Q: The target is a DUF1902 domain-containing protein from Taylorella, or possibly one domain of it, and the binder is a nanobody.

Target sequence: MLGYRIGLPFWKSFAKLGIPLSLRIIIKHDEEANVYYATSPDLKSLIVESDTIENLLKEIELVIEDLLEVFIAKAHTIANPKIMFPSKSISI

Starting nanobody: QLQLVESGGGLVQAGGSMRLSCAASGTFSIAGMGWHRQAPGKQRELVAKILDGNPKYDDSVKGRFTISRDNTKNTVYLQMNSLKVEDTAVYYCAAVTLGDRMGSYWGQGTQVTVSS

Here is the predicted structure of the unmutated complex.
Amino acid sequence: MLGYRIGLPFWKSFAKLGIPLSLRIIIKHDEEANVYYATSPDLKSLIVESDTIENLLKEIELVIEDLLEVFIAKAHTIANPKIMFPSKSISI
Amino acid sequence: QLQLVESGGGLVQAGGSMRLSCAASGTFSIAGMGWHRQAPGKQRELVAKILDGNPKYDDSVKGRFTISRDNTKNTVYLQMNSLKVEDTAVYYCAAVTLGDRMGSYWGQGTQVTVSS
């Protein structure tokens, strides 16, 4: 994904200038509960759950859009970020 | 766990009005709340949201729908006026949380049917 990674220096200032942002998303499956969930090393408290991967991806996009608006909206300058899934998982 | 309970849907004639309510219960810090809708055969779409006191609307509902939030009750409202048949959909309440658990939560949906 093209974009300046959330959490890097000055990322909020770049967002206010309209520079697209990115963040890494790790998707896992909880087989006991039969749910998919997503976390992000770039937004450590982010947890999104859903029953299918399709719905999970949609919910991640919505949550990130809303959170960026909250984090940046007080400056009234934001472009919608492009969300990518890094293919690298740490689980083996 | 955040639970969202929607109310207020139903059947209404075109040109009429309807008010939806959604109450959030739980111990989460809620950054914002909003409404989405899904018409038959279509993808779910944003209708209105209110984040940190700032309302935003889809262009198709601007001037007809009003979103408001009562932070003391953690309740969001959607006042829908001048309803059109095209507004027929299942309306879902959504909330975005902050703090130690950032994420989204959804209600079960309430049917709004606008008859001509």

What does the site look like?

A: Numbering each chain sequentially, with no antibody scheme, a target helix presents acidic Glu59, Asp66 and Glu69 among hydrophobic Leu62, Val63, Leu67, Val70 and Phe71. The site also takes in a mostly looped stretch from Leu43 to Val48. All structures and binding verdicts here come from computed predictions of the interface, with nothing measured.

Q: The starting nanobody is our template until something beats it. One candidate combines Val96Glu, Thr97Ala and Ser104Gly in CDR3. Val96 rests against target Asp66 and Leu67, while the other two only graze the site. Is this predicted to strengthen or weaken binding?

A: It is predicted to weaken it, and no reliable pose emerges. Glutamate may be repelled by target Asp66, though the three effects cannot be separated.

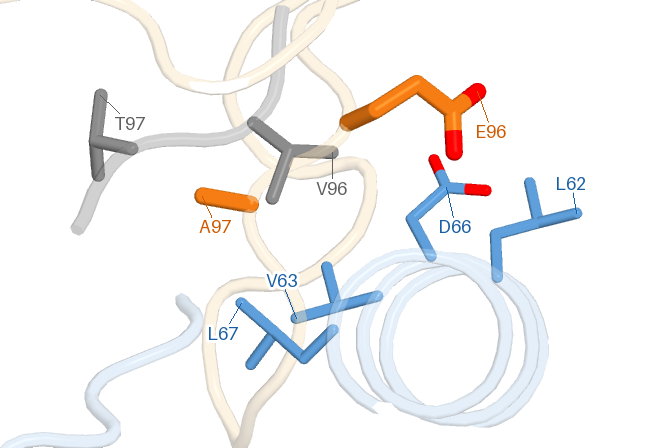
Val96Glu and Thr97Ala are overlaid on the template's pose near target Asp66 and Leu67, with old side chains gray, new ones orange and target residues blue. Dashes in these pictures mark polar contacts in a single prediction; only those that persist from model to model count as bonds in the text.

Q: Take Thr97Ser, Leu98Pro and Ser104Arg. Leu98 lies against target Phe71, whereas Thr97 and Ser104 make little contact. Where does this candidate land relative to the template?

A: Below it in the prediction, with its placement uncertain. Proline could distort CDR3 and cost the contact with target Phe71, but no single edit can be blamed.

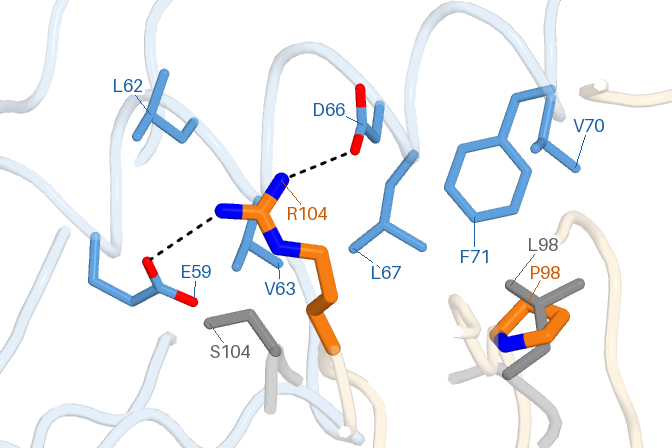
Ser104Arg and Leu98Pro are shown with target Glu59, Asp66 and Phe71.

Q: What is the impact of Val96Phe, Arg101Asp and Met102Val? Val96 meets target Asp66 and Leu67, and Arg101 brushes target Ser45. Met102 nestles among target Leu43, Ser45, Leu46, Leu67 and Phe71, pairing its backbone with those of Ser45 and Ile47.

A: Predicted binding strength decreases, and the contacts are unresolved. One possibility is that valine is too short to span the target's loop and helix as methionine does.

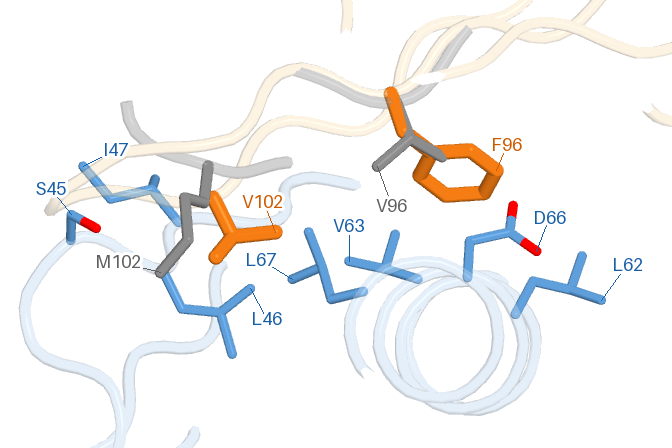
Met102Val and Val96Phe are overlaid on the template's pose beside target Leu46, Asp66 and Leu67.

Q: In CDR2, Leu51 touches target Asp66, Glu69 and Val70. The backbone of binder Gly99 hydrogen-bonds to target Ser45, which Arg101 skims. Does a candidate with Leu51Ile, Gly99Asn and Arg101Gly hold on more tightly?

A: Seemingly not; its modelled grip loosens, leaving no dependable pose. Removing one glycine and adding another might change the shape CDR3 prefers, though the isoleucine could also contribute.

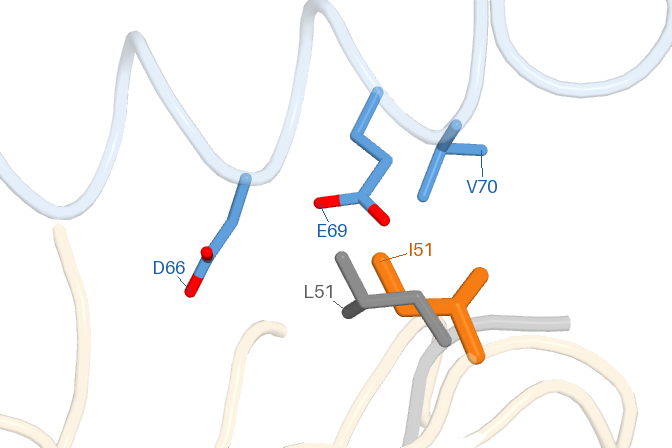
Leu51Ile is overlaid on the template's pose with target Asp66, Glu69 and Val70.

Q: Ala31 in CDR1 sits against target Val70. Is Ala31Tyr expected to strengthen or weaken binding?

A: It is expected to weaken it. The candidate has no convincing placement, so it is only an inference that the ring is too bulky for the space alanine occupies.

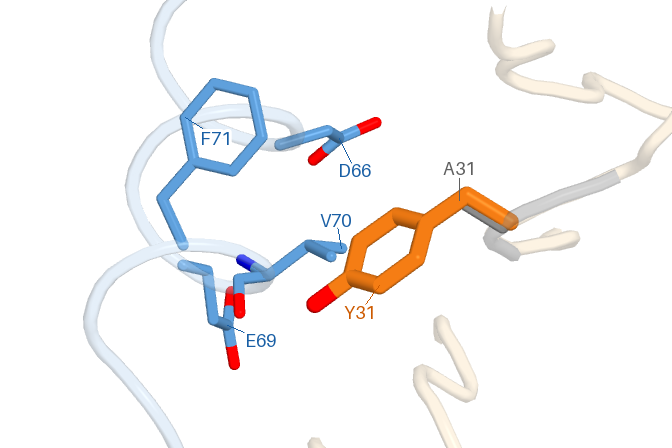
Ala31Tyr is overlaid on the template's pose near target Val70 and Phe71.

Q: Binder Ser104 hardly reaches target Val48, Glu59 and Val63. Where does Ser104Arg alone land against the template?

A: Above it, by prediction, so this becomes the template. Arginine forms salt bridges with target Glu59 and Asp66, and its length and positive charge probably engage acids that serine cannot. The earlier setback involving this edit therefore seems to come from its companions, Thr97Ser and Leu98Pro.

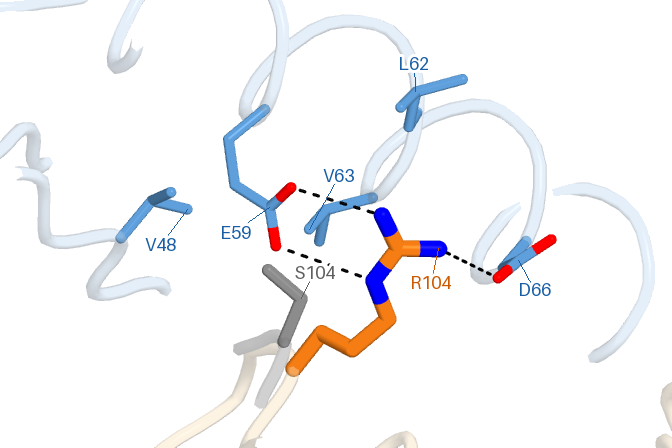
Ser104Arg is shown with target Glu59, Leu62, Val63 and Asp66.

Q: With Arg104 kept, Val96 still leans on target Asp66 and Leu67. How does Val96Phe affect binding strength?

A: Computed binding strength decreases. Phenylalanine keeps both contacts and adds target Val70, so the contacts alone do not explain the drop.

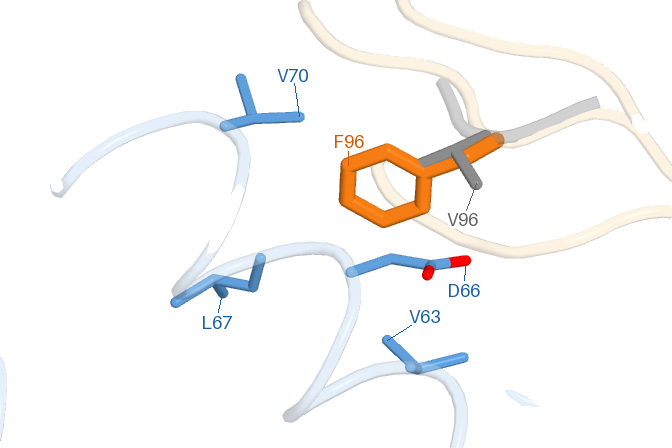
Val96Phe is shown with target Asp66, Leu67 and Val70.

Q: Val96Leu replaces that same valine against target Asp66 and Leu67. Does this candidate hold on more tightly?

A: Seemingly yes, according to the prediction, and Leu96 joins Arg104 in the template. It touches the same target residues, while binder Lys49 loses its salt bridge to target Glu69. Leucine may fit more snugly in this setting, but the contacts offer no clear reason.

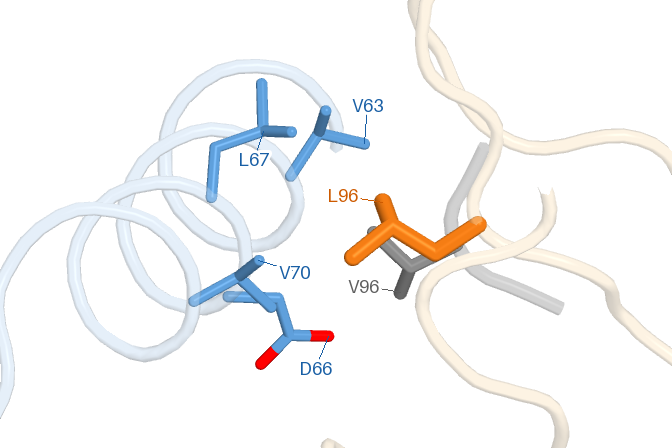
Val96Leu is shown with target Val63, Asp66 and Leu67.

Q: Now consider Leu51Asn, Leu96Phe and Leu98Thr. Leu51 lies against target Asp66 and Glu69, Leu96 against target Asp66 and Leu67, and Leu98 against target Phe71. Is binding predicted to strengthen or weaken?

A: It is predicted to strengthen, and all three edits enter the template. Asn51 hydrogen-bonds to target Asp66 and Glu69 and touches Val70. Phe96 covers target Val63, Asp66, Leu67 and Val70, while Thr98 retains target Phe71. Elsewhere, Lys49 regains its bridge to target Glu69, Arg104 meets target Leu62, and framework Trp106 hydrogen-bonds to target Glu59.

Asparagine plausibly suits the acids better than leucine does, but the credit belongs to the combination. Since Phe96 alone fares worse than valine, its value may depend on its neighbours.

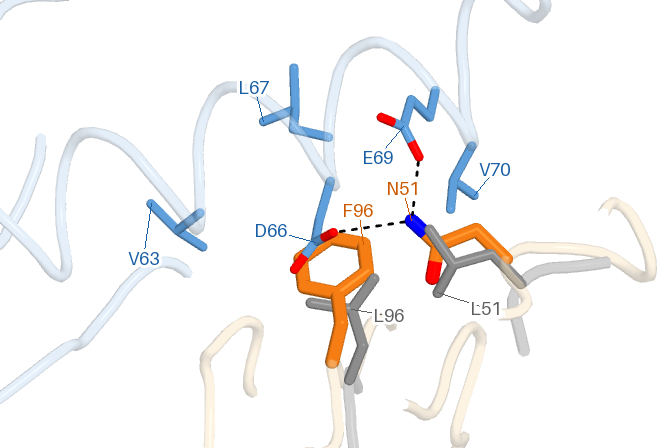
Leu96Phe and Leu51Asn are shown with target Val63, Asp66, Leu67, Glu69 and Val70.

Q: Asn51 has those hydrogen bonds, Met102 contacts target Leu46, Leu67 and Phe71, and Arg104 bridges target Glu59 and Asp66. Where does a candidate with Asn51Leu, Met102Ile and Arg104Tyr land?

A: Below the template in predicted binding. Leu51 loses the hydrogen bonds. Ile102 keeps the backbone pairing and gains target Leu43 and Ser45, but lets go of Phe71. Tyr104 lies on target Leu62 and Val63 and hydrogen-bonds to Asp66, without salt bridges. Poorer pairing with the acids is a likely contributor.

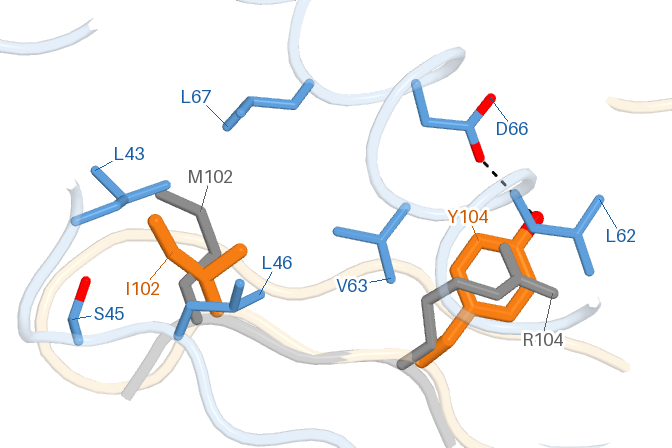
Met102Ile and Arg104Tyr are shown with target Leu43, Leu46, Leu62 and Asp66.

Q: Binder Arg101 only brushes target Ser45 and Ile47. What does Arg101Leu do to binding strength?

A: Predicted strength is essentially unaffected, so the template keeps arginine. Leucine settles against target Ile47, while Met102 gains packing with target Ser45 and loses it with Leu67. These shifts may cancel, or this side chain may simply matter little.

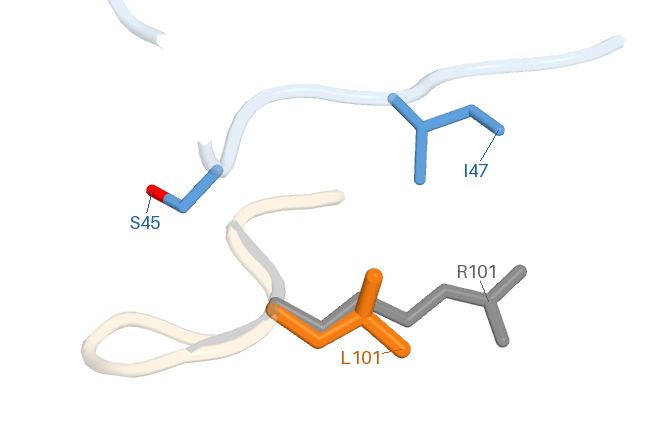
Arg101Leu is shown with target Ser45 and Ile47.

Q: Binder Gly103 makes only glancing contact with target Ile47, Val48 and Val63. Does Gly103Pro give a tighter hold?

A: Seemingly not; the predicted grip loosens sharply, with no trustworthy pose. Proline restricts the backbone and removes its amide hydrogen, which could disrupt the pairing of neighbouring Met102 with the target's loop. A residue with little contact can still matter for shape.

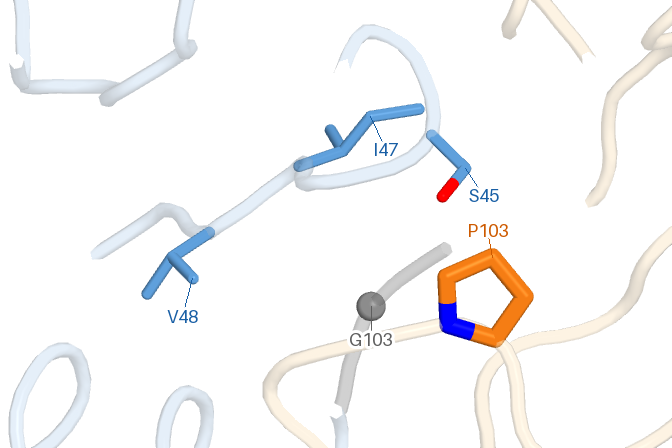
Gly103Pro is shown with target Ser45, Ile47 and Val48.

Q: Arg104 bridges target Glu59 and Asp66 and lies across Leu62 and Val63. Should Arg104Ile strengthen or weaken binding?

A: The prediction is weaker binding. Isoleucine touches target Glu59, Leu62 and Val63 but forms neither salt bridge, and Phe96 loses target Val63. Hydrophobic contact apparently cannot replace the charge here.

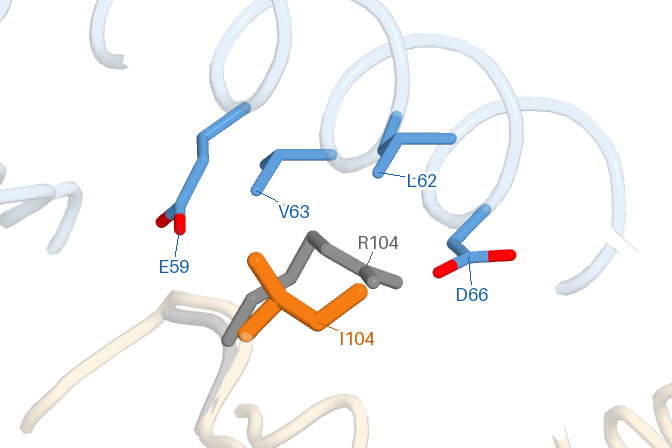
Arg104Ile is shown with target Glu59, Leu62, Val63 and Asp66.

Q: Another candidate carries Lys49Glu, Phe96Arg and Gly103Phe. Lys49 pairs with target Asp66 and Glu69, Phe96 covers the helix around target Leu67, and Gly103 grazes the site. Where does it land?

A: Far below the template in the computed ranking, with no credible pose. Each edit has a possible cost: glutamate faces acids, arginine brings charge onto a largely hydrophobic patch, and phenylalanine may crowd glycine's space. Their shares are unknown.

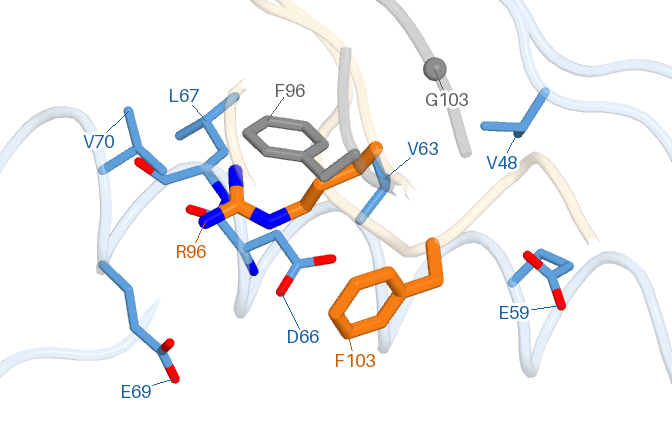
Phe96Arg and Gly103Phe are overlaid on the template's pose near target Val48, Val63, Asp66 and Leu67.

Q: Asn51 hydrogen-bonds to target Asp66 and Glu69 and touches Val70. What is the impact of Asn51Ile alone?

A: Modelled binding strength decreases. Isoleucine touches the same residues without the hydrogen bonds, and Met102 picks up packing with target Ser45. This supports the idea that binder position 51 benefits from donating hydrogen bonds to the acids.

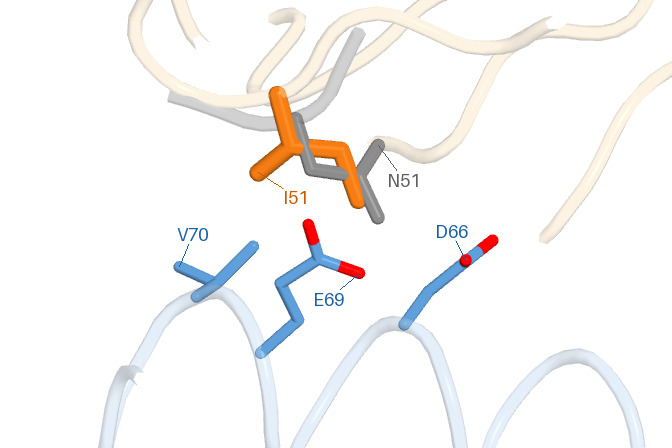
Asn51Ile is shown with target Asp66, Glu69 and Val70.

Q: Lys49 in CDR2 forms salt bridges with target Asp66 and Glu69. Does the Lys49His candidate hold on more tightly?

A: Seemingly not; its predicted grip is far looser, and it cannot be placed with confidence. Histidine is shorter and mostly uncharged at neutral pH, so it probably cannot sustain those bridges.

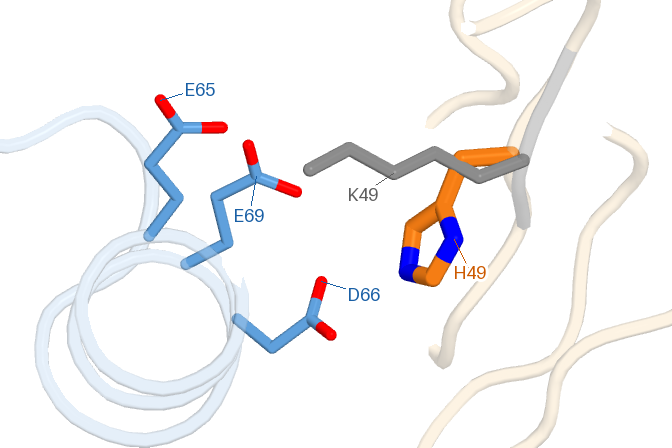
Lys49His is overlaid on the template's pose beside target Glu65, Asp66 and Glu69.

Q: Which candidate comes out best overall?

A: The one carrying Leu51Asn, Val96Phe, Leu98Thr and Ser104Arg relative to the start. It is predicted to bind far better than the starting nanobody, and its interface is modelled with confidence.

Its sequence: QLQLVESGGGLVQAGGSMRLSCAASGTFSIAGMGWHRQAPGKQRELVAKINDGNPKYDDSVKGRFTISRDNTKNTVYLQMNSLKVEDTAVYYCAAFTTGDRMGRYWGQGTQVTVSS

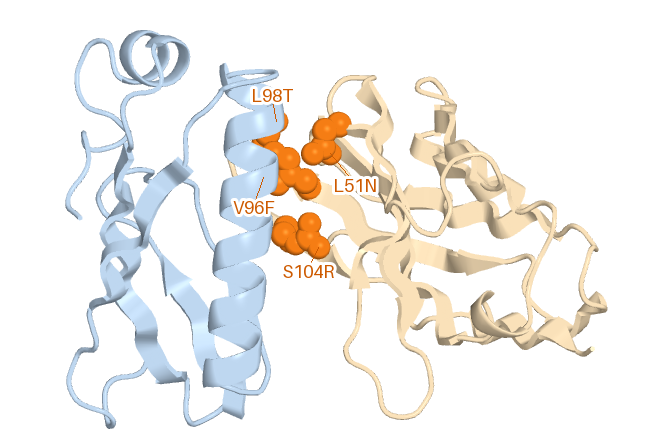
The whole complex shows the target in pale blue and the binder in pale orange, with side chains that differ from the start as orange spheres.

Q: What does this target want from a binder?

A: The predictions favor positive charges and hydrogen-bond donors facing the helix's acids. That means binder Lys49 and Asn51 against target Asp66 and Glu69, and binder Arg104 against target Glu59 and Asp66. Binder Lys56 also bridges target Glu69, and Trp106 contacts target Glu59 and Leu62, though no edit tests either.

They also favor hydrophobic cover from CDR3. At binder position 96, leucine helps as a single edit, while phenylalanine comes out ahead only alongside Asn51 and Thr98. Binder Met102 reaches target Leu46, Leu67 and Phe71 while its backbone pairs with the target's loop. Position 98 can meet target Phe71 with leucine or threonine, and position 101 accepts arginine or leucine.

Finally, they favor keeping binder Ala31 and Gly103 small. The changes to avoid are tyrosine at 31, a hydrophobic replacement for Asn51 or Arg104 and, above all, proline at 103 or loss of the lysine at 49.